# Reshaping a nanobody against a DUF2461 protein

The starting design was a 126-residue nanobody, modelled with its CDR3 loop and neighboring framework lying against a DUF2461 domain-containing protein from Flavobacteriaceae. Every structure and outcome here was computed, not measured in an assay.

Target sequence: MFHPNKPIYKDHLGAGFDKKPKTADFYFELGIDRCIFAGGLWRPEPKVLRSVRETIDYDGEELVKILNKKSFKTRFGELFEDAKLTNAPKGFAKDHKHIEFLKNKTFAVFQEFSTKETNKAKFDDELIAAYKEMLPFRRYLNKAITV

Starting nanobody: DVQLVESGGGLVQAGGSLRLSCAASGFTFEDLPMYWGRQAPGKGREWVSGIVGKNGNIAYASSVKGRFTISRDNAKNTLYLQMNNLKPEDTALYYCVKMSEEVDPVTGELSITLYWGQGTQVTVSS

Numbering runs sequentially along each chain, without an antibody scheme. In CDR3, Ile112 nestled among the target's Phe17, Phe26, Ile128 and Tyr131, while Glu101 formed salt bridges with target Lys19 and Arg138. In the framework, Trp47 rested on target Leu30 and Phe123, and Arg45 and Trp116 engaged target Asp124. Each variant was made from, and compared with, the best design so far, the incumbent.

## Variant 1

Changing tyrosine 35 to asparagine and leucine 114 to tyrosine was predicted to diminish binding. In CDR1, Tyr35 had grazed target Ala15 and Phe28; in CDR3, Leu114 had leaned on target Asp124. No reliable pose emerged, leaving the new contacts unknown.

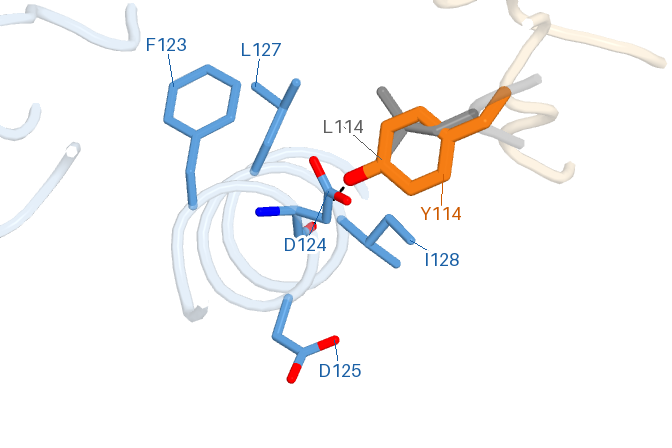
Leucine 114 to tyrosine near target Asp124 and Leu127, with the old side chain gray, the new orange and target residues blue. Here and below, any dashes link polar atoms that lie close in one sampled model; the description keeps to bonds found in a majority of the models.

## Variant 2

Proline 33 to asparagine, tyrosine 35 to isoleucine and isoleucine 112 to tyrosine were together computed to be unfavorable. CDR1's Pro33 had touched target Phe17. The pose became uncertain, perhaps because a rigid tyrosine ring fitted poorly in Ile112's hydrophobic niche.

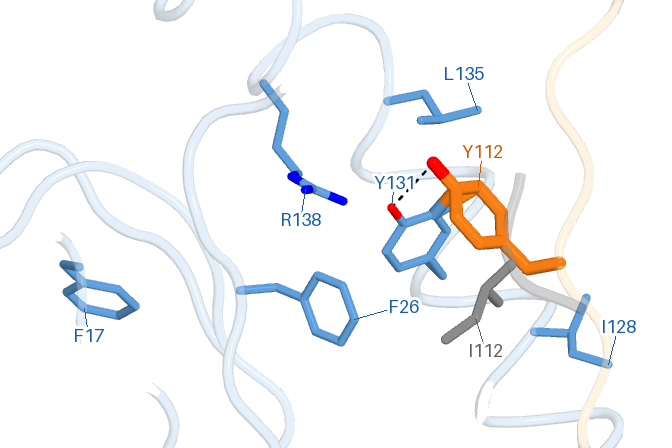
Isoleucine 112 to tyrosine among target Phe17, Phe26, Ile128 and Tyr131.

## Variant 3

With glutamate 101 to isoleucine and isoleucine 112 to glutamate, the nanobody was expected to be a weaker binder. It found no dependable placement. Isoleucine cannot form Glu101's salt bridges, and burying a charge at 112 would probably be costly.

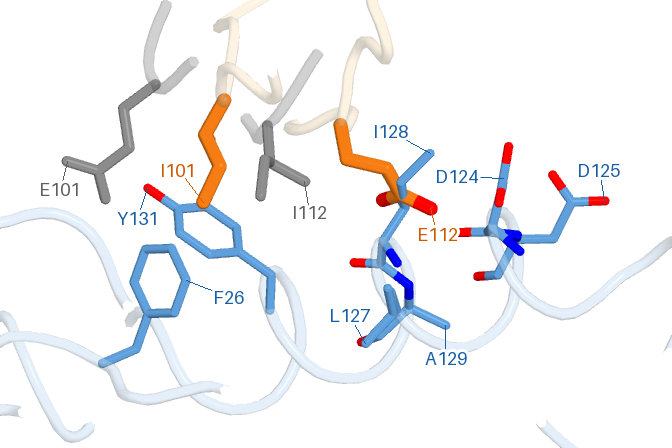
Glutamate 101 to isoleucine and isoleucine 112 to glutamate, overlaid on the incumbent's pose near target Phe26 and Tyr131.

## Variant 4

Valine 52 to leucine and leucine 110 to isoleucine were predicted to diminish binding. CDR2's Val52 had skimmed target Gly14, Gly16 and Asp18, while CDR3's Leu110 lay against target Leu135. Those contacts do not explain why such conservative substitutions left the pose unresolved.

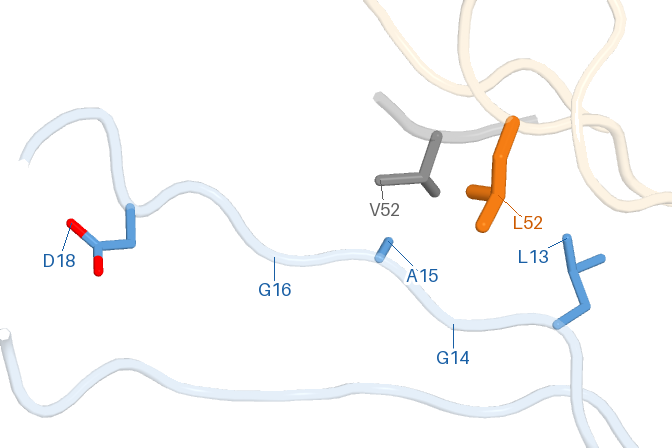
Valine 52 to leucine beside target Gly14, Gly16 and Asp18.

## Variant 5

Combining tyrosine 35 to arginine with serine 111 to leucine was computed to be unfavorable. CDR3's Ser111 had only brushed target Ile128, Tyr131 and Lys132. No convincing complex formed; arginine's charge may have suited the nonpolar surroundings of target Phe28 poorly.

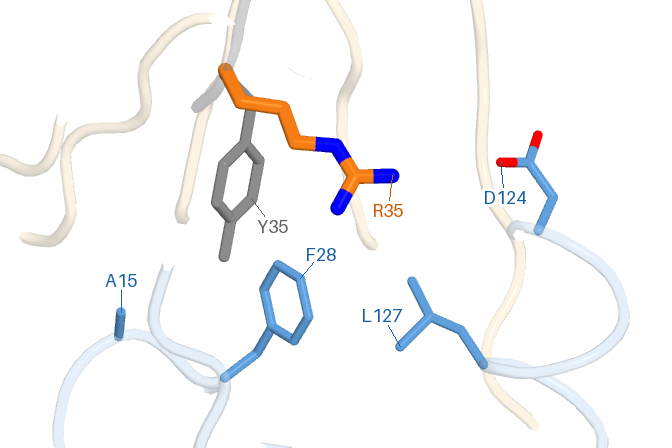
Tyrosine 35 to arginine, overlaid on the incumbent's pose near target Ala15 and Phe28.

## Variant 6

Tyrosine 35 to glycine, isoleucine 58 to arginine and glutamate 101 to serine gave what was expected to be a weaker binder. CDR2's Ile58 had made no stable target contact. The pose was doubtful, plausibly because glycine removed a ring and serine removed the charge pairing with target Lys19 and Arg138.

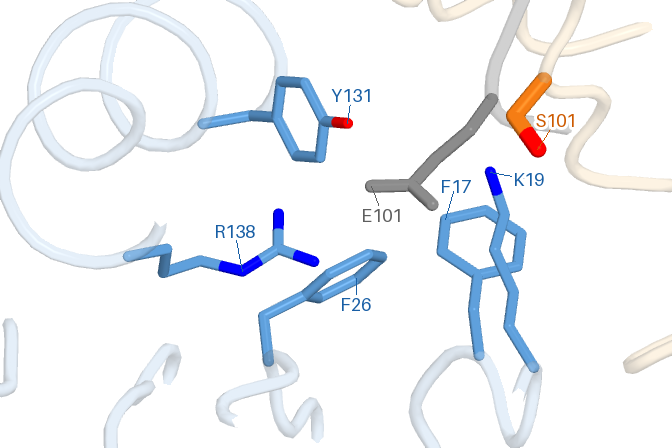
Glutamate 101 to serine, overlaid on the incumbent's pose near target Lys19, Tyr131 and Arg138.

## Variant 7

Binding was predicted to diminish with tyrosine 35 to asparagine and glycine 50 to arginine. CDR2's Gly50 had sat just within reach of target Leu30, where a long, charged side chain might not fit. Without a trustworthy pose, that remained conjecture.

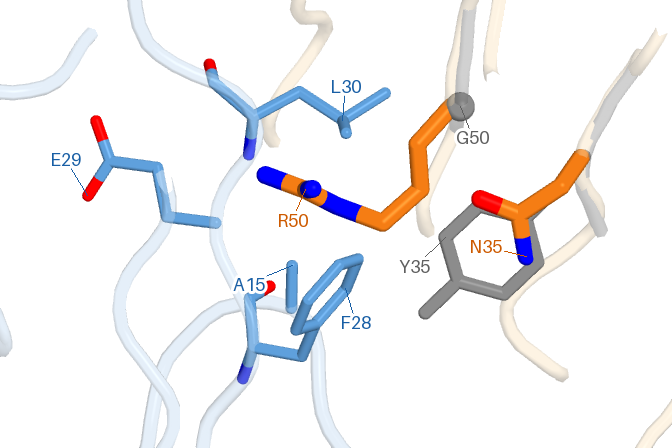
Tyrosine 35 to asparagine and glycine 50 to arginine, overlaid on the incumbent's pose near target Phe28 and Leu30.

## Variant 8

Glutamate 101 to glutamine plus isoleucine 112 to asparagine was computed to be unfavorable. The nanobody could not be placed reliably. Glutamine keeps glutamate's shape without its charge, while asparagine offers a polar group to a hydrophobic patch; either could have hurt.

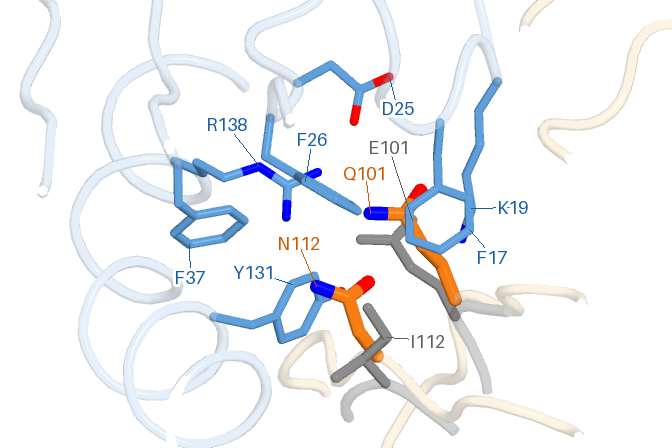
Glutamate 101 to glutamine and isoleucine 112 to asparagine, overlaid on the incumbent's pose near target Phe26, Tyr131 and Arg138.

## Variant 9

A nanobody carrying serine 111 to glycine and isoleucine 112 to tyrosine was expected to be a weaker binder. As in variant 2, tyrosine at 112 accompanied an unsettled pose, suggesting crowding near target Phe26 and Tyr131, though glycine may also have loosened the loop.

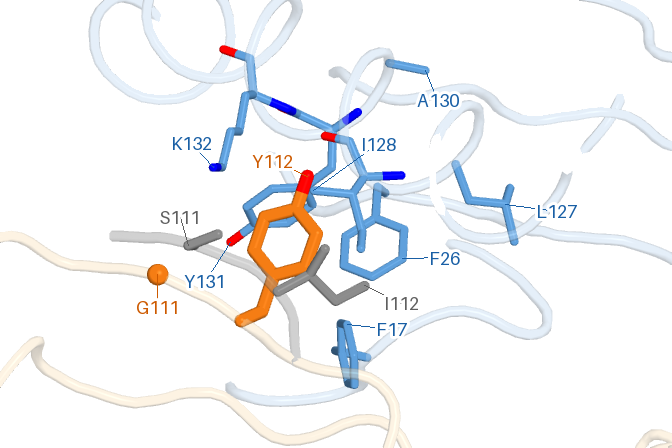
Serine 111 to glycine and isoleucine 112 to tyrosine, overlaid on the incumbent's pose near target Phe26, Ile128 and Tyr131.

## Variant 10

Valine 52 to serine and serine 100 to isoleucine were predicted to diminish binding. Both original residues had been marginal contacts, CDR3's Ser100 just reaching target Phe17, so they offered little explanation for the lack of a credible pose.

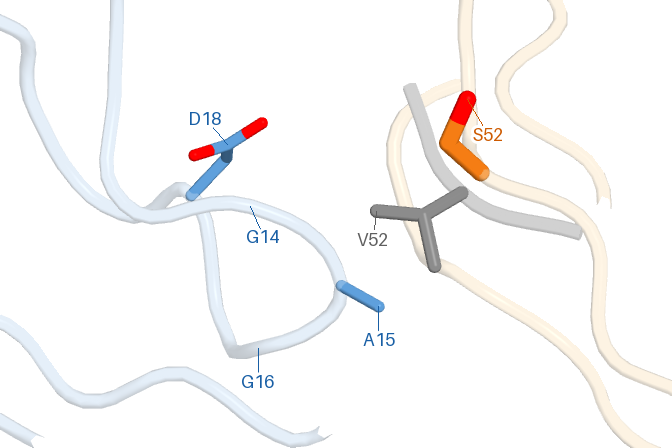
Valine 52 to serine, overlaid on the incumbent's pose near target Gly14, Gly16 and Asp18.

## Variant 11

Asparagine 57 to arginine and methionine 99 to isoleucine were predicted to boost binding greatly, making this the new incumbent. CDR2's Asn57 had lacked a lasting contact. The longer, positive arginine formed a salt bridge with target Glu29, hydrogen-bonded to Tyr27 and to His12's side chain and backbone, and packed against His12.

In CDR3, Met99 had touched target Phe17, whereas Ile99 met Phe26 and Phe28. As the nanobody shifted, Tyr35 gained a hydrogen bond to target Phe28's backbone, and Glu101 lost target Lys19. Both substitutions plausibly helped, but neither was tested alone.

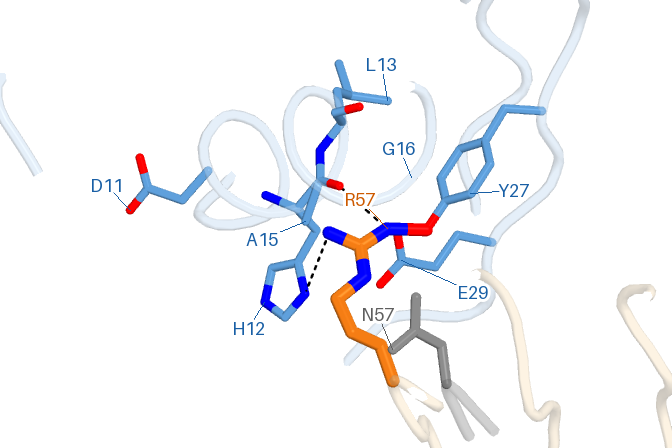
Asparagine 57 to arginine beside target His12, Tyr27 and Glu29.

## Variant 12

Isoleucine 99 to valine and isoleucine 112 to valine were computed to be strongly unfavorable. Ile112 had by now been packing against target Phe26, Leu127, Ile128 and Tyr131, with Ile99 sharing Phe26. Removing a carbon from each may have underfilled this patch, and no firm pose remained.

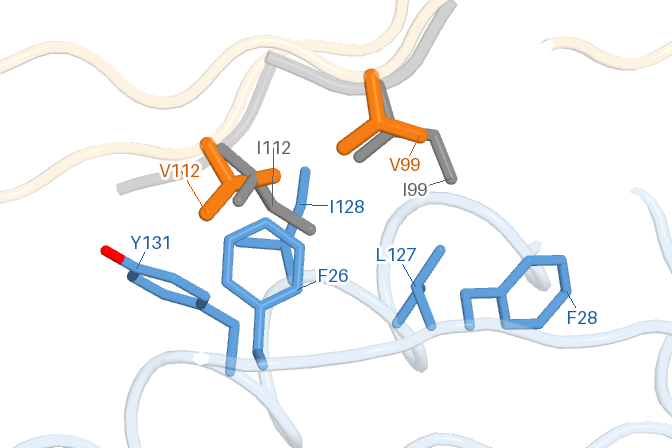
Isoleucines 99 and 112 to valine, overlaid on the incumbent's pose near target Phe26, Phe28 and Tyr131.

## Variant 13

Arginine 57 to isoleucine with isoleucine 112 to valine was expected to yield a much weaker binder. Its placement was uncertain. Isoleucine cannot reproduce arginine's bonds to target His12, Tyr27 and Glu29, but the shortened side chain at 112 could also have been responsible.

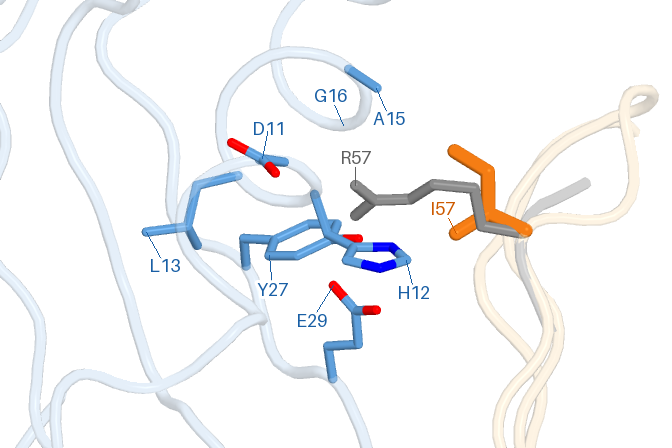
Arginine 57 to isoleucine, overlaid on the incumbent's pose near target His12, Tyr27 and Glu29.

## Variant 14

Glutamate 101 to tryptophan and serine 111 to aspartate were predicted to diminish binding sharply. Glu101 had sat near target Asp25, a like charge, but also bonded to Tyr131 and Arg138. Losing those bonds and adding bulk probably outweighed any relief from repulsion, though no secure pose showed this.

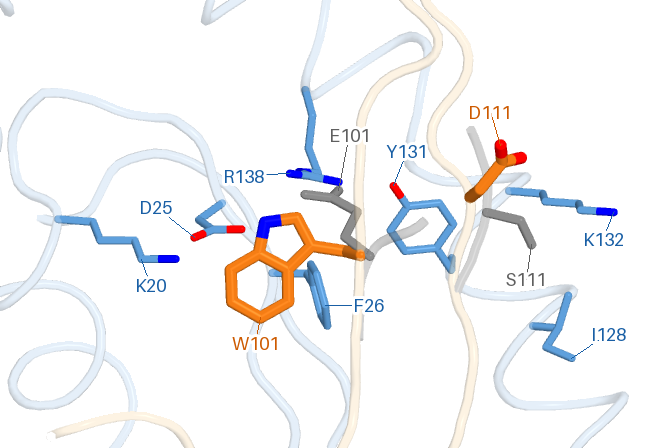
Glutamate 101 to tryptophan and serine 111 to aspartate, overlaid on the incumbent's pose near target Asp25, Tyr131 and Arg138.

## Variant 15

Glycine 53 to alanine, alanine 59 to valine and aspartate 104 to threonine were computed to be highly unfavorable. In CDR2, position 53 lost a faint contact with target Lys19, while Val59 touched Leu30 as alanine had. CDR3's position 104 made no consistent contact either way. Arg57 lost its hydrogen bond to target Tyr27, but these small changes hardly explain so large a drop.

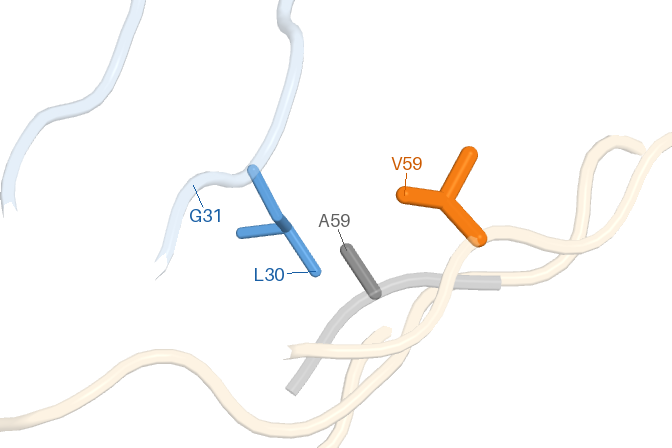
Alanine 59 to valine beside target Leu30 and Gly31.

## Variant 16

Alanine 59 to glycine and isoleucine 112 to methionine were predicted to boost binding, and both were carried forward. Gly59 only grazed target Leu30. Met112 kept Ile112's partners, its flexible chain perhaps fitting them better.

The pose moved, bringing the nanobody's Leu32 against target Phe17 and Lys19, and Trp47 against Leu127. Leu114 lost target Leu127, and Arg57's bond to Tyr27 disappeared here too, suggesting that it was dispensable.

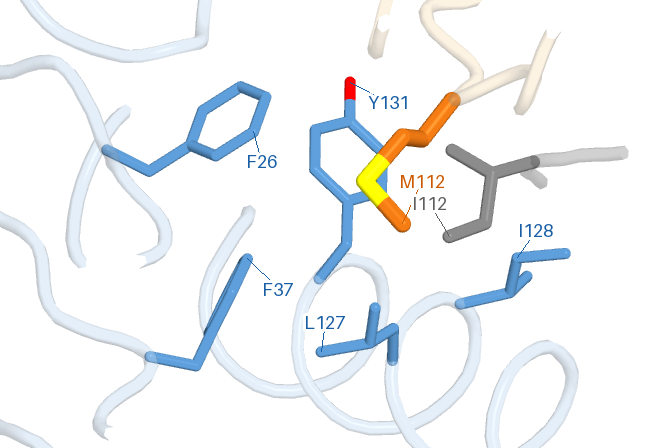
Isoleucine 112 to methionine among target Phe26, Leu127, Ile128 and Tyr131.

## Variant 17

Proline 33 to aspartate, lysine 54 to aspartate and leucine 114 to isoleucine produced what was expected to be a stronger binder, the next incumbent. Asp33 traded packing on target Phe17 for glancing contacts with Phe26, Tyr27 and Phe28. In CDR2, position 54 lost its slight contact with target Asp11. Ile114 kept target Asp124 and reached Leu127.

With another shift, Tyr35 settled on target Leu30, while Leu32 left Phe17 and Lys19, and Ile99 gave up a Phe17 contact. Better hydrophobic packing may explain the gain, but no single substitution could be credited.

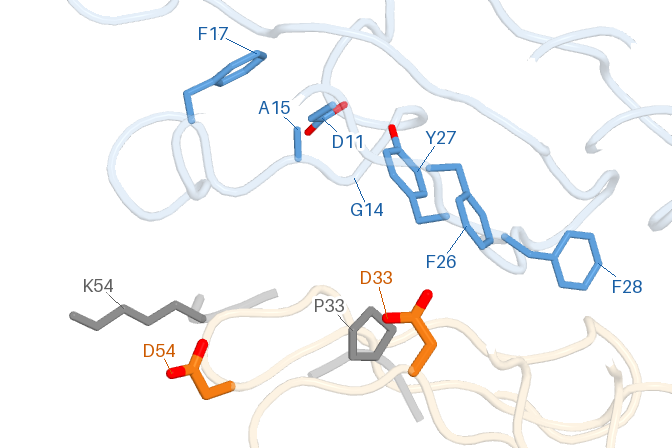
Proline 33 to aspartate and lysine 54 to aspartate, with target Asp11, Phe17, Phe26 and Phe28.

## What this target wants

Variant 17 was the best overall, combining the substitutions from variants 11, 16 and 17. Its interface was modelled with confidence, and it was predicted to bind far better than the start.

Final nanobody: DVQLVESGGGLVQAGGSLRLSCAASGFTFEDLDMYWGRQAPGKGREWVSGIVGDNGRIGYASSVKGRFTISRDNAKNTLYLQMNNLKPEDTALYYCVKISEEVDPVTGELSMTIYWGQGTQVTVSS

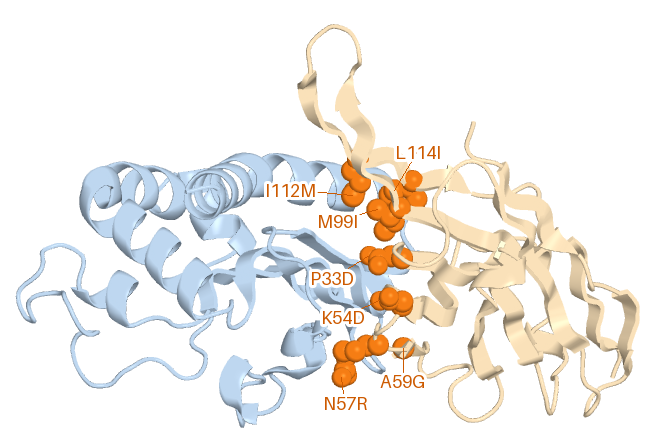
The final complex, with the target pale blue, the nanobody pale orange and side chains differing from the start as orange spheres.

The predictions favored nonaromatic hydrophobic side chains across CDR3: Ile99 on target Phe26 and Phe28, Leu110 on Leu135, Met112 among Phe26, Leu127, Ile128 and Tyr131, and Ile114 on Asp124 and Leu127. Beside them, the nanobody's aromatic Tyr35 and Trp47 covered target Phe28 and Leu30, with Tyr35 also bonding to Phe28's backbone.

They also favored complementary polar partners: positive Arg57 for target Glu29, negative Glu101 for Arg138 and Tyr131, and Trp116's hydrogen bond to Asp124.

The predictions argued against replacing Tyr35, Arg57 or Glu101, placing valine, tyrosine or a polar residue at 112, and enlarging positions 50 or 59 beside target Leu30. Because substitutions always came in groups, these preferences remain inferences.